Designing a Minibinder Against a Charged Helical Face of Adenosylcobinamide Kinase

A binding site that mixes acids, bases and a few greasy side chains poses a double problem. A binder must answer the charges with partners of opposite sign, and must also cover the apolar patches with side chains that prefer to leave water. The target here was adenosylcobinamide kinase from Oscillospiraceae, an enzyme of the vitamin B12 pathway. The binder was a minibinder of 66 residues. Everything below, structures and outcomes alike, was computed rather than measured: a model's scoring of the interface supplied the predictions of binding.

Target sequence: MTLIIGGAYSGKTDFALRKYSLNESEIIDGSDCAEDRIYSCRAIKNFHLFVQKYGIETGTELAERIYLRNPGIVIISNEIGSGIIPMEKQDRLWREETGRACCVIAKHSESVIRMCCGIPVFLKGEQDGD

Starting binder sequence: QSARELALFREVMRLKEEAKAAIAAEPGTAEGEEAKRGLKRAEDVLSSYFGDRVPRYERESERLNQ

Structure prediction before any mutation:
């Protein structure tokens, strides 16, 4: 399992395409997919929006089920737990659940990459020679 | 919630036993090595998600078998 995190437009998807030999059709969009697609896809983008739709109050269970059923998945998520605390309860719950889910994913992942301005930083696992 | 967690636990235990059987049946094969990875995943979920609650879910699961 692989986790790629970073801000919007940090180059997460482009990095995933090159690093894992994916094409764009193999990356499902977590903002617009059925829940069961995550258990059979090669990769998902917008995982934070997938959690918003399906993982509120169950984010850690969701992450464990993904690991169990689709351990080869590449998970691409915005990093949403940093910065100003949201004022609304729903946004706070969403940020907390996404953070908890990503922590479980990172724990089970062989690689965790943070994209910083198009530059991959390996938080877990070794940087390959490309 | 509790019902979903019990269903996950039962799935984990089933996959664990299936992986053990596959390892014993096909040692040293590609299938046997994949089964070892599956066993590790099942054990990881037991330790990371269920932890000290494993005995509780074992008892609850056994009640459903009867």
């Amino acid at each position: 399992m692989t986790l790629i995190i970073g801000g919007a437009y940090s180059g997460k998807t482009d990095f995933a395409l090159r690093k894992y030999s994916l094409n764009e059709s193999e990356i499902i969009d977590g903002s617009d997919c059925a829940e069961d697609r995550i258990y059979s896809c090669r990769a998902i983008k917008n995982f934070h929006l997938f959690v918003q739709k399906y993982g509120i109050e169950t984010g850690t269970e969701l992450a464990e089920r993904i690991y169990l059923r689709n351990p080869g998945i590449v998970i691409i998520s915005n990093e949403i737990g940093s910065g100003i605390i949201p004022m609304e309860k729903q946004d706070r719950l969403w940020r907390e659940e996404t953070g908890r889910a990503c922590c479980v994913i990172a724990k089970h992942s062989e690689s965790v990459i943070r994209m910083c301005c198009g530059i991959p930083v390996f938080l877990k696992g070794e940087q390959d020679g490309d | 919630q509790s019902a979903r967690e019990l269903a996950l636990f039962r799935e984990v235990m089933r996959l664990k036993e299936e992986a053990k059987a596959a390892i014993a049946a096909e040692p040293g094969t590609a299938e046997g090595e994949e089964a070892k990875r599956g066993l590790k995943r099942a054990e990881d979920v037991l330790s990371s998600y269920f932890g000290d609650r494993v005995p509780r879910y074992e008892r609850e699961s056994e009640r459903l078998n009867q």

The target's site was mostly helical. It offered acids (Glu57, Glu61, Glu64, Glu97), bases (Arg65, Arg69, Lys107) and a less polar area around Tyr67, Leu68 and Pro71. The starting binder met it with helices 1 and 2. On helix 1, Arg4 lay against target Thr58, while Glu11, Val12 and Leu15 gathered at target Leu68. On helix 2, Arg41, Asp44 and Val45 met target Tyr67, and Ser48 and Tyr49 reached the acidic stretch. Each mutant below was built on the running best at that point.

1. The first mutant was E11W + V12L, on helix 1. In the starting design, Glu11 packed against target Leu68 and formed a salt bridge with target Arg69, and Val12 also packed against Leu68. The mutant ranked far worse, so the starting design remained the running best. The model could not settle on a binding pose, which left no new contacts to read. One likely factor is that Trp carries no charge to pair with Arg69.

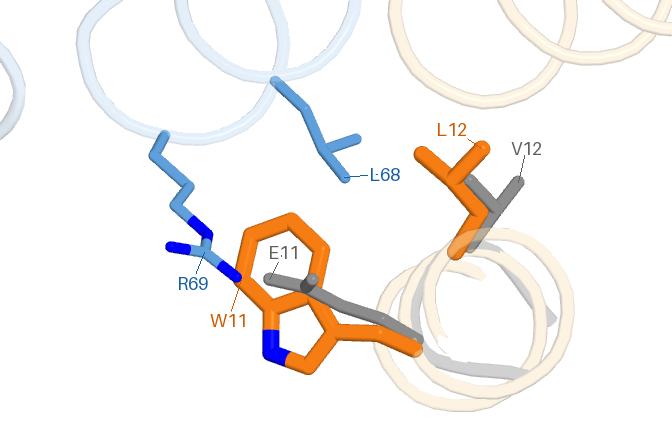
E11W and V12L laid onto the earlier design's pose, with the old side chains gray, the new ones orange, and target Leu68 and Arg69 blue. Only one of the repeated predictions is pictured each time, with dashes for its possible hydrogen bonds; some don't hold up in repeat predictions, and the text doesn't count them.

2. The next mutant combined V12A + G38Y + R41K. Val12 packed against target Leu68, Gly38 on helix 2 had no steady contact, and Arg41 packed against target Tyr67 and Pro71. Predicted affinity decreased sharply, and the swaps were dropped. Ala12 now only grazed Leu68, Tyr38 found no steady partner, and Lys41 kept both of its neighbors. Binder Glu11 gained a salt bridge with target Arg65 and packing on Arg69, yet the ranking fell. The smaller Ala12 probably covered less of Leu68, though the three swaps cannot be separated.

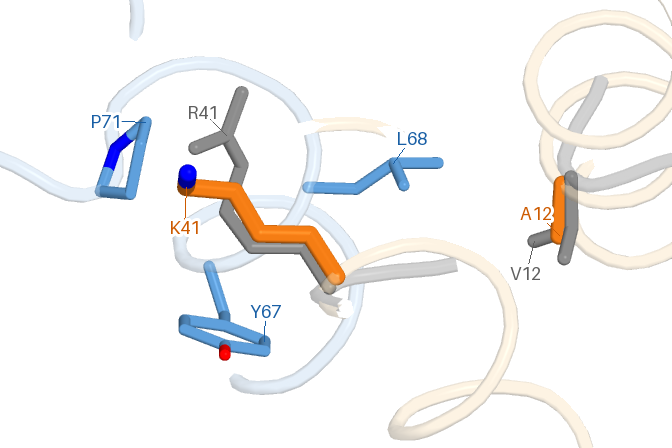
V12A and R41K, drawn with target Tyr67, Leu68 and Pro71.

3. Q1D + L8I followed. Gln1, in the loop before helix 1, had no steady contact, and Leu8 made only slight contact with target Glu61, Arg65 and Leu68. This mutant was expected to be a much weaker binder, and the running best was unchanged. No reliable pose emerged. Such modest earlier contacts do not explain so large a drop.

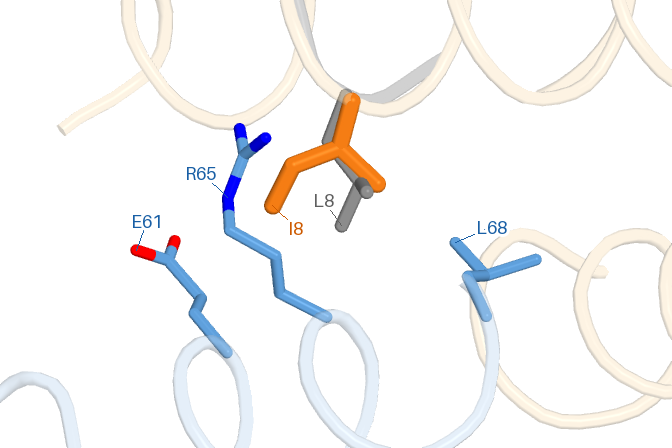
L8I, drawn with target Glu61, Arg65 and Leu68.

4. S48G + Y49R changed two neighbors on helix 2. Ser48 hydrogen-bonded to target Glu64 and His108 and packed on Lys107, while Tyr49 packed on target Thr60, Glu61 and Glu64. The mutant ranked better, and both swaps were carried forward. Arg49 formed salt bridges with Glu61 and Glu64 and a hydrogen bond to Thr60, while Gly48 kept only a light touch on Lys107. On helix 1, Arg4 gained a hydrogen bond to the backbone of target Glu57, and Leu8 now packed on Glu61. Binder Glu5 also came close to Glu61, a pairing of like charges. The likely reason for the gain is that a positive side chain suits two acids better than a neutral Tyr does, but the pair was tested together.

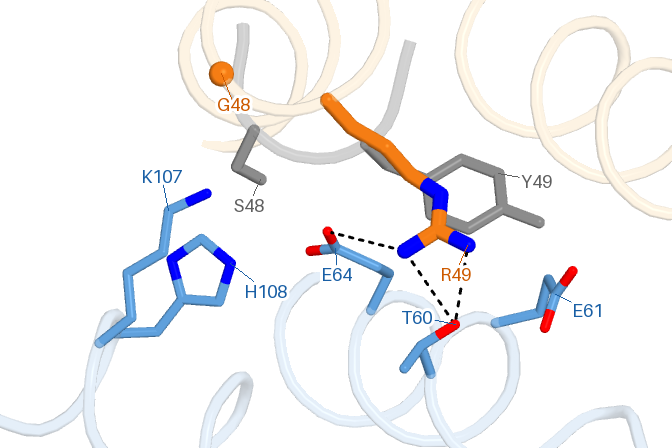
S48G and Y49R, drawn with target Thr60, Glu61, Glu64, Lys107 and His108.

5. E5I + L15E + R41L came next. Glu5 sat near the like charge of target Glu61, Leu15 packed on target Leu68, and Arg41 packed on target Tyr67 and Pro71. A large predicted loss resulted, and none of the swaps was kept. The modelled complex had no dependable pose. L15E probably hurt, since it set a charge where an apolar side chain had met Leu68, but the trial does not isolate it.

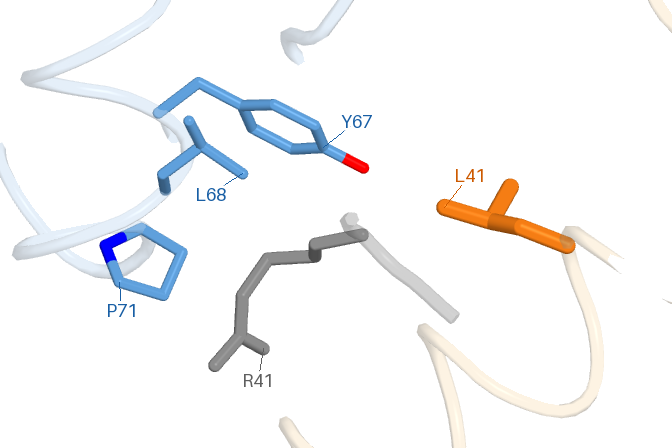
R41L laid onto the earlier design's pose, with target Tyr67, Leu68 and Pro71.

6. R41L was then paired with R49S. Arg41 packed on target Tyr67 and Pro71. Arg49 held its salt bridges to target Glu61 and Glu64 and its hydrogen bond to Thr60. The combination was predicted to be strongly harmful, and the running best stood. Again the model gave no trustworthy placement. Both swaps removed a positive charge, and Ser49 could not have paired with the two acids as Arg49 did, which may account for part of the loss.

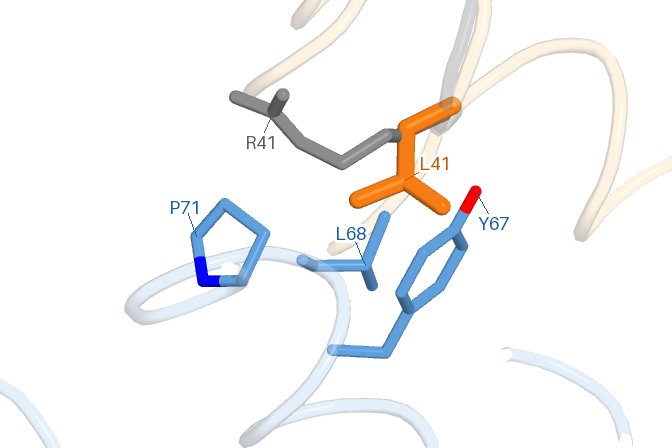
R41L laid onto the earlier design's pose, with target Tyr67, Leu68 and Pro71.

7. R41K + E58K put a gentler change at position 41 beside a charge reversal on helix 3. Arg41 packed on target Tyr67 and Pro71, and Glu58 had no steady contact with the target. The mutant ranked far worse and was set aside. Its pose was too uncertain to interpret. Lys41 kept the positive charge, so loss of charge there cannot be the explanation, and the contacts offer no other.

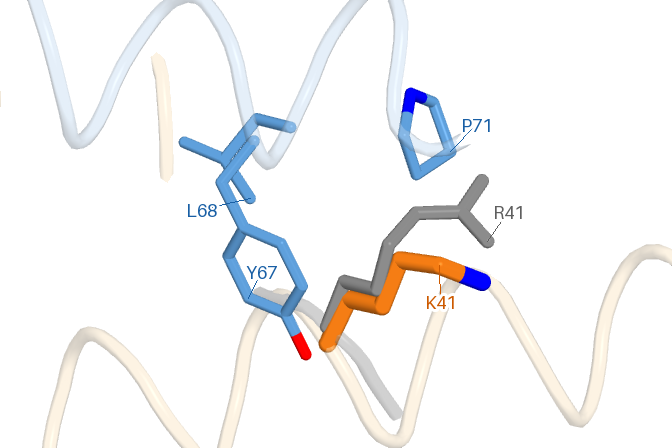
R41K, drawn with target Tyr67, Leu68 and Pro71.

8. L8I + V12T + R49K touched both helices. Leu8 packed on target Glu61, Glu64 and Arg65, Val12 lightly touched target Leu68, and Arg49 bridged Glu61 and Glu64 while hydrogen-bonding to Thr60. Predicted affinity decreased greatly, and the design reverted to the running best. No firm pose was found. Thr12 is more polar than Val, a plausible handicap beside Leu68, but the blame cannot be divided among the three.

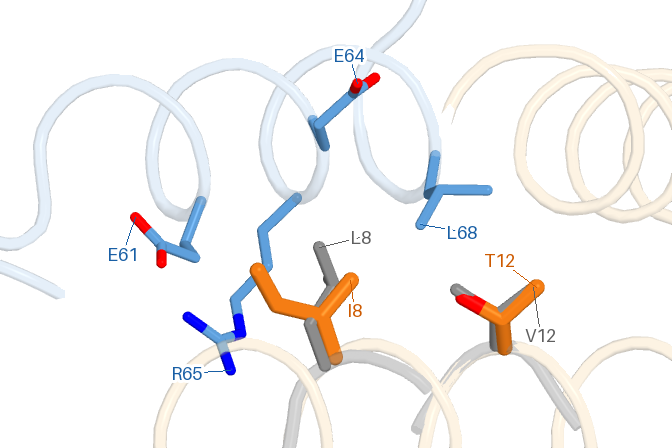
L8I and V12T laid onto the earlier design's pose, with target Glu61, Glu64, Arg65 and Leu68.

9. K16E + R41K + R49Y returned position 49 to its starting residue. Lys16 on helix 1 had no steady contact, Arg41 packed on target Tyr67 and Pro71, and Arg49 held the salt bridges to target Glu61 and Glu64. This was expected to be a far weaker binder, so nothing was carried forward. The predicted pose was not reliable. A neutral Tyr49 could not form those salt bridges, which probably contributed.

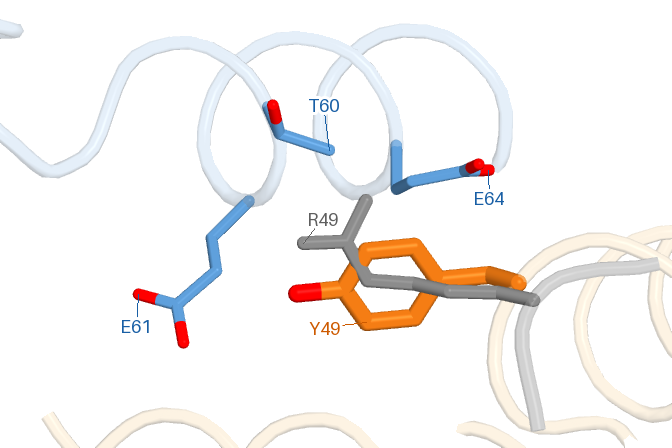
R49Y, drawn with target Thr60, Glu61 and Glu64.

10. Q1D + E5K changed charge at the start of the binder. Gln1 made faint contact with target Glu61, and Glu5 sat close to that same acid. The mutant ranked far worse, leaving the running best in place. No confident placement was returned. On charge alone, Lys5 should have suited Glu61 better than Glu5 did, so simple electrostatics does not explain the result.

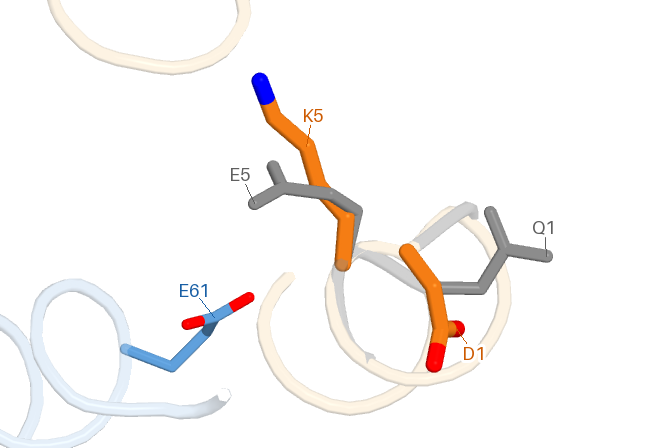
Q1D and E5K laid onto the earlier design's pose, with target Glu61.

11. D44V + V45I were adjacent swaps on helix 2. Asp44 hydrogen-bonded to target Tyr67, and Val45 packed on target Glu64, Tyr67 and Leu68. A predicted gain followed, and this mutant, with both swaps, became the running best. Val44 packed on Tyr67 in place of the hydrogen bond, and Ile45 kept all of Val45's neighbors. Binder Arg41 also gained hydrogen bonds to the backbone of Tyr67 and Leu68. More apolar surface facing Tyr67 and Leu68 is a reasonable explanation, though the two swaps were not separated.

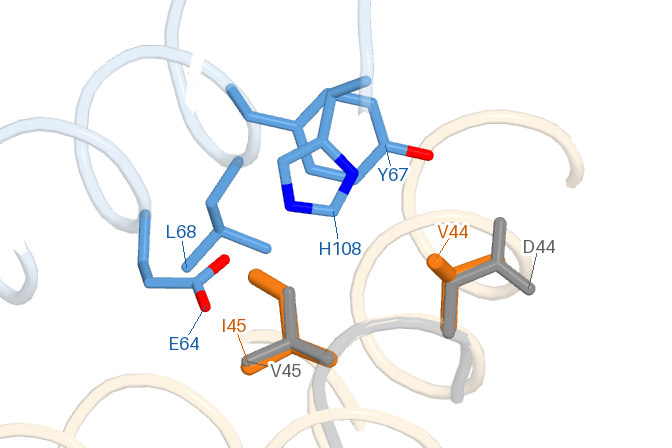
D44V and V45I, drawn with target Glu64, Tyr67, Leu68 and His108.

12. A7P + E11Y + R49I came next. Ala7 on helix 1 slightly touched target Arg65, Glu11 formed salt bridges with target Arg65 and Arg69, and Arg49 did the same with Glu61 and Glu64. The trio was predicted to be severely harmful and was discarded. The binder could not be placed with confidence. Tyr11 and Ile49 both gave up charges that had opposite partners on the target, a probable part of the cost.

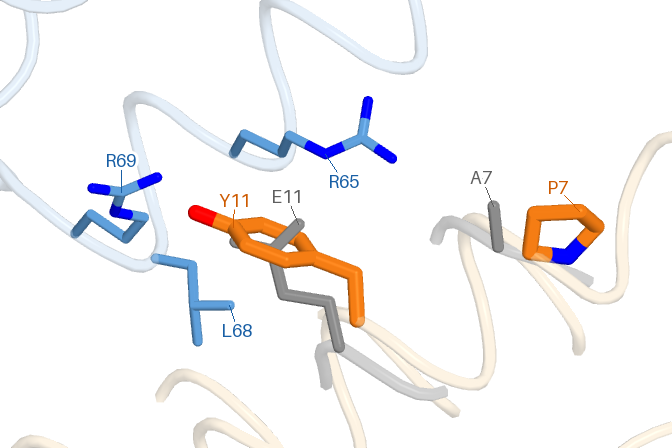
A7P and E11Y laid onto the earlier design's pose, with target Arg65, Leu68 and Arg69.

13. R4K + R41E altered one Arg on each helix. Arg4 hydrogen-bonded to the backbone of target Glu57 and packed on Glu57 and Thr58. Arg41 hydrogen-bonded to the backbone of target Tyr67 and Leu68 and packed on Tyr67 and Pro71. Predicted affinity dropped heavily, and the running best held. No dependable pose remained. Glu41 reversed the charge of a well-connected side chain, which may have mattered more than the milder R4K, but that is only an inference.

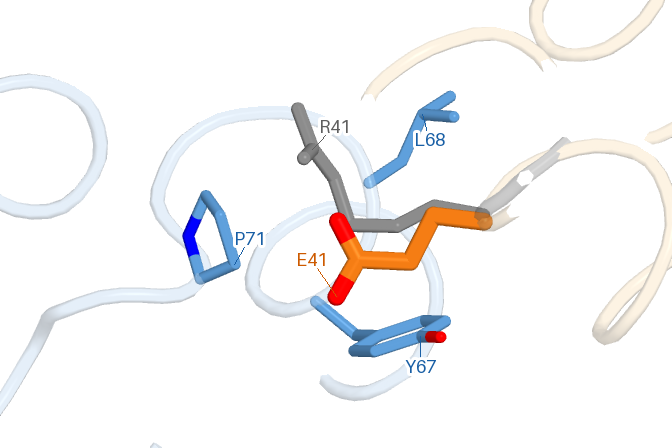
R41E laid onto the earlier design's pose, with target Tyr67, Leu68 and Pro71.

14. E11D + R41I followed. Glu11 paired with target Arg65 and Arg69, and Arg41 held the backbone of target Tyr67 and Leu68 through hydrogen bonds. The mutant ranked far worse, and neither swap survived. Its pose was unresolved. Asp11 kept the negative charge on a shorter side chain, whereas Ile41 had no polar group with which to replace Arg41's hydrogen bonds. The latter is the clearer likely fault.

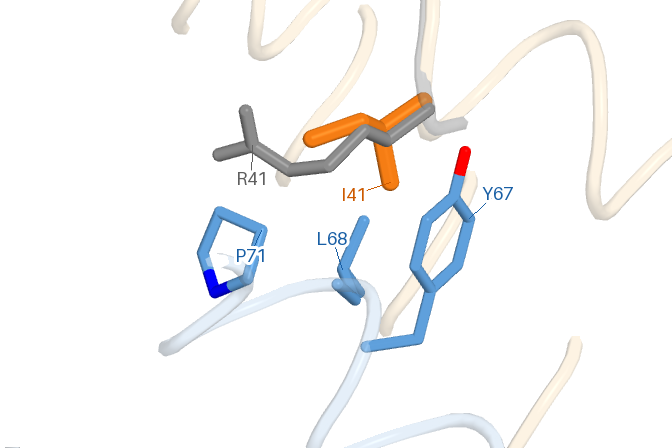
R41I laid onto the earlier design's pose, with target Tyr67, Leu68 and Pro71.

15. R41L + A42F changed neighboring residues on helix 2. Arg41 made the same backbone hydrogen bonds to target Tyr67 and Leu68, and Ala42 just touched Leu68. A large predicted loss was the outcome, and the running best was retained. The model found no convincing pose. Leu41, like Ile41 before it, could not make those hydrogen bonds; whether the bulky Phe42 also did harm is unknown.

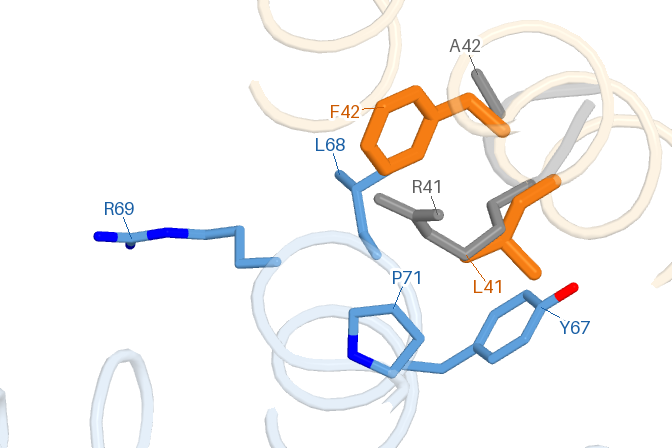
R41L and A42F laid onto the earlier design's pose, with target Tyr67, Leu68, Arg69 and Pro71.

16. L8F + G38Y + A42I enlarged three side chains. Leu8 packed on target Glu61, Glu64 and Arg65, while Gly38 and Ala42 scarcely met target Leu68. This mutant was expected to be a stronger binder, and all three swaps were carried forward. Phe8 kept Leu8's neighbors, and Tyr38 and Ile42 now packed on Leu68, as did Arg41. Arg4 gained packing on Glu61 and a salt bridge with Glu97 but lost its packing on Thr58. Glu11 lost its salt bridge with Arg69 and its packing on Arg65, keeping the Arg65 salt bridge. Fuller cover of Leu68 probably outweighed those losses, with credit shared among the swaps.

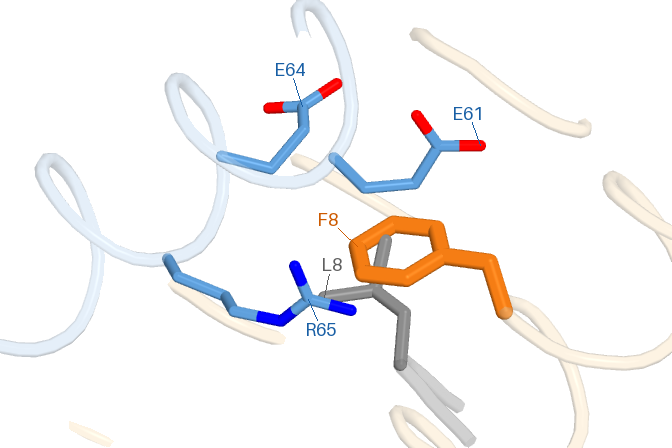
L8F, drawn with target Glu61, Glu64 and Arg65.

17. R41K + I45V + R49Y revisited three helix 2 positions. Arg41 hydrogen-bonded to the backbone of target Tyr67 and Leu68, Ile45 packed on Glu64, Tyr67 and Leu68, and Arg49 bridged Glu61 and Glu64. The mutant ranked far worse, so the running best was kept. This time the contacts could be read. Val45 kept its neighbors, but Lys41 lost the backbone hydrogen bonds and the packing on Leu68, and Tyr49 packed on the acids without a salt bridge. Arg4 also lost its contacts with Glu57 and Glu97, while Tyr38 gained a hydrogen bond to the backbone of Leu68. The lost polar and charged contacts are the likeliest cause.

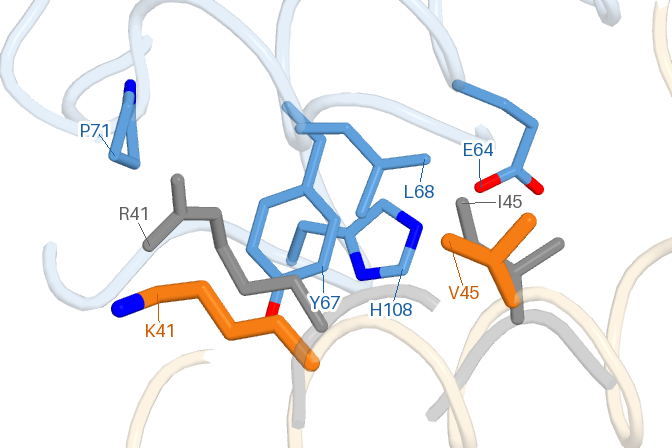
R41K and I45V, drawn with target Glu64, Tyr67, Leu68, Pro71 and His108.

18. R4A + R49P removed two positive side chains. Arg4 hydrogen-bonded to the backbone of target Glu57 and formed salt bridges with Glu61 and Glu97; Arg49 bridged Glu61 and Glu64. Predicted affinity decreased severely, and both swaps were rejected. Ala4 was left with faint contact to Thr58 and Glu61, and Pro49 with a faint one to Lys107. Loss of the positive charges facing these acids probably explains much of the drop.

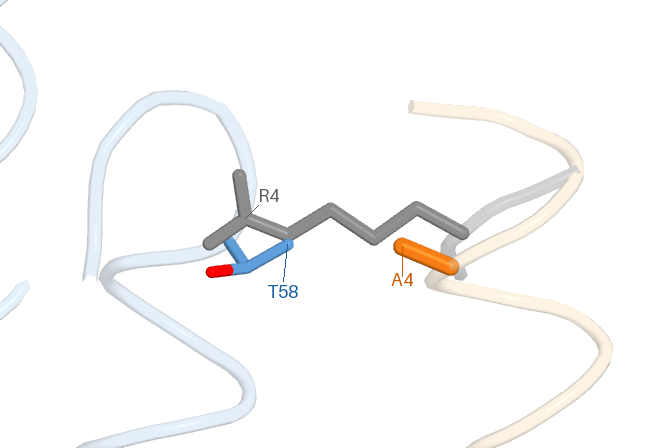
R4A, with the old binder laid onto the new pose and target Thr58 drawn.

19. Y38H + R49K closed the series. Tyr38 packed on target Leu68, and Arg49 held salt bridges to target Glu61 and Glu64 and a hydrogen bond to Thr60. The mutant was predicted to be a much weaker binder and was not adopted. His38 still packed on Leu68. Lys49 kept the hydrogen bond and the Glu61 salt bridge but lost the one to Glu64. Arg4 gained a salt bridge with Glu57 while losing those to Glu61 and Glu97. Weaker pairing with the acids is a plausible reason, although much of the interface persisted.

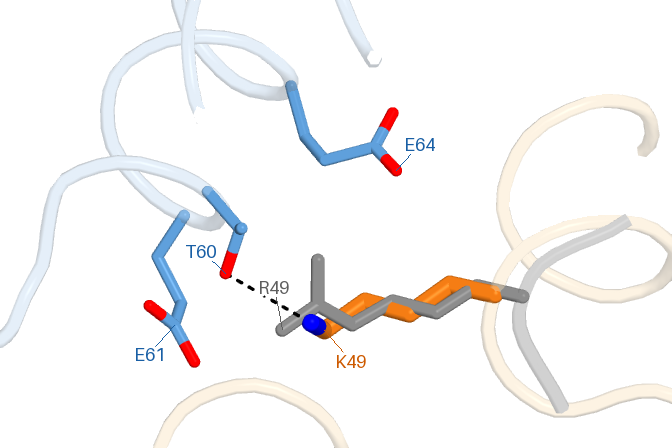
R49K, drawn with target Thr60, Glu61 and Glu64.

The overall best was therefore the mutant from paragraph 16, carrying S48G + Y49R + D44V + V45I + L8F + G38Y + A42I. It ranked far better than the starting design.

Final binder sequence: QSARELAFFREVMRLKEEAKAAIAAEPGTAEGEEAKRYLKRIEVILSGRFGDRVPRYERESERLNQ

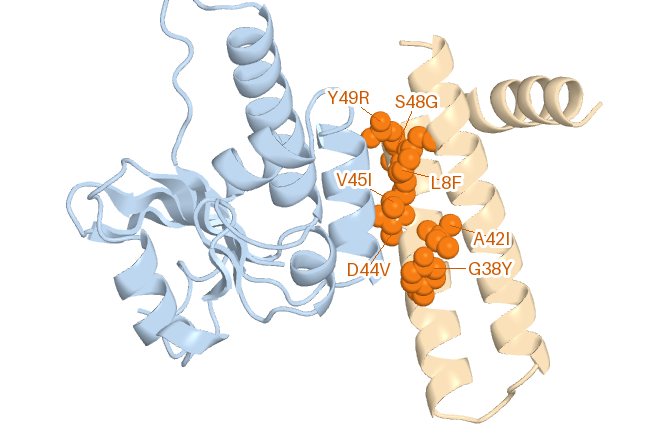
The whole final complex, with the target pale blue, the binder pale orange, and the side chains that differ from the start shown as orange spheres.

What does this target want from a binder? Every mutant carried at least two swaps, so these lessons describe what the predictions favor, not the proven effect of any single residue.

Against target Glu61 and Glu64, the predictions favor Arg at position 49. Ser, Lys, Ile, Tyr and Pro there all appeared in mutants that ranked far worse. Arg4 serves the same acidic region, reaching Glu57, Glu61 and Glu97, and neither Lys nor Ala appeared in a successful replacement. Arg41 is best left alone: it holds the backbone of Tyr67 and Leu68, and every mutant that changed it lost heavily, even when Lys preserved the charge.

Around Tyr67 and Leu68, the favored side chains are apolar or aromatic: Tyr38, Ile42, Val44 and Ile45. Size alone is no guarantee, since Phe42 appeared in a losing mutant. Phe8 is favored beside Glu61, Glu64 and Arg65, whereas Ile8 twice accompanied a large loss. Val12 and Leu15 are also safer unchanged on this evidence.

Glu11 should keep its negative charge and its length, because it faces target Arg65. Trp, Tyr and Asp there all came with large predicted losses. Finally, avoid trading away the Arg residues that meet the acids, and be wary of charge arguments taken alone: E5K looked sensible beside Glu61, yet the mutant that carried it ranked far worse.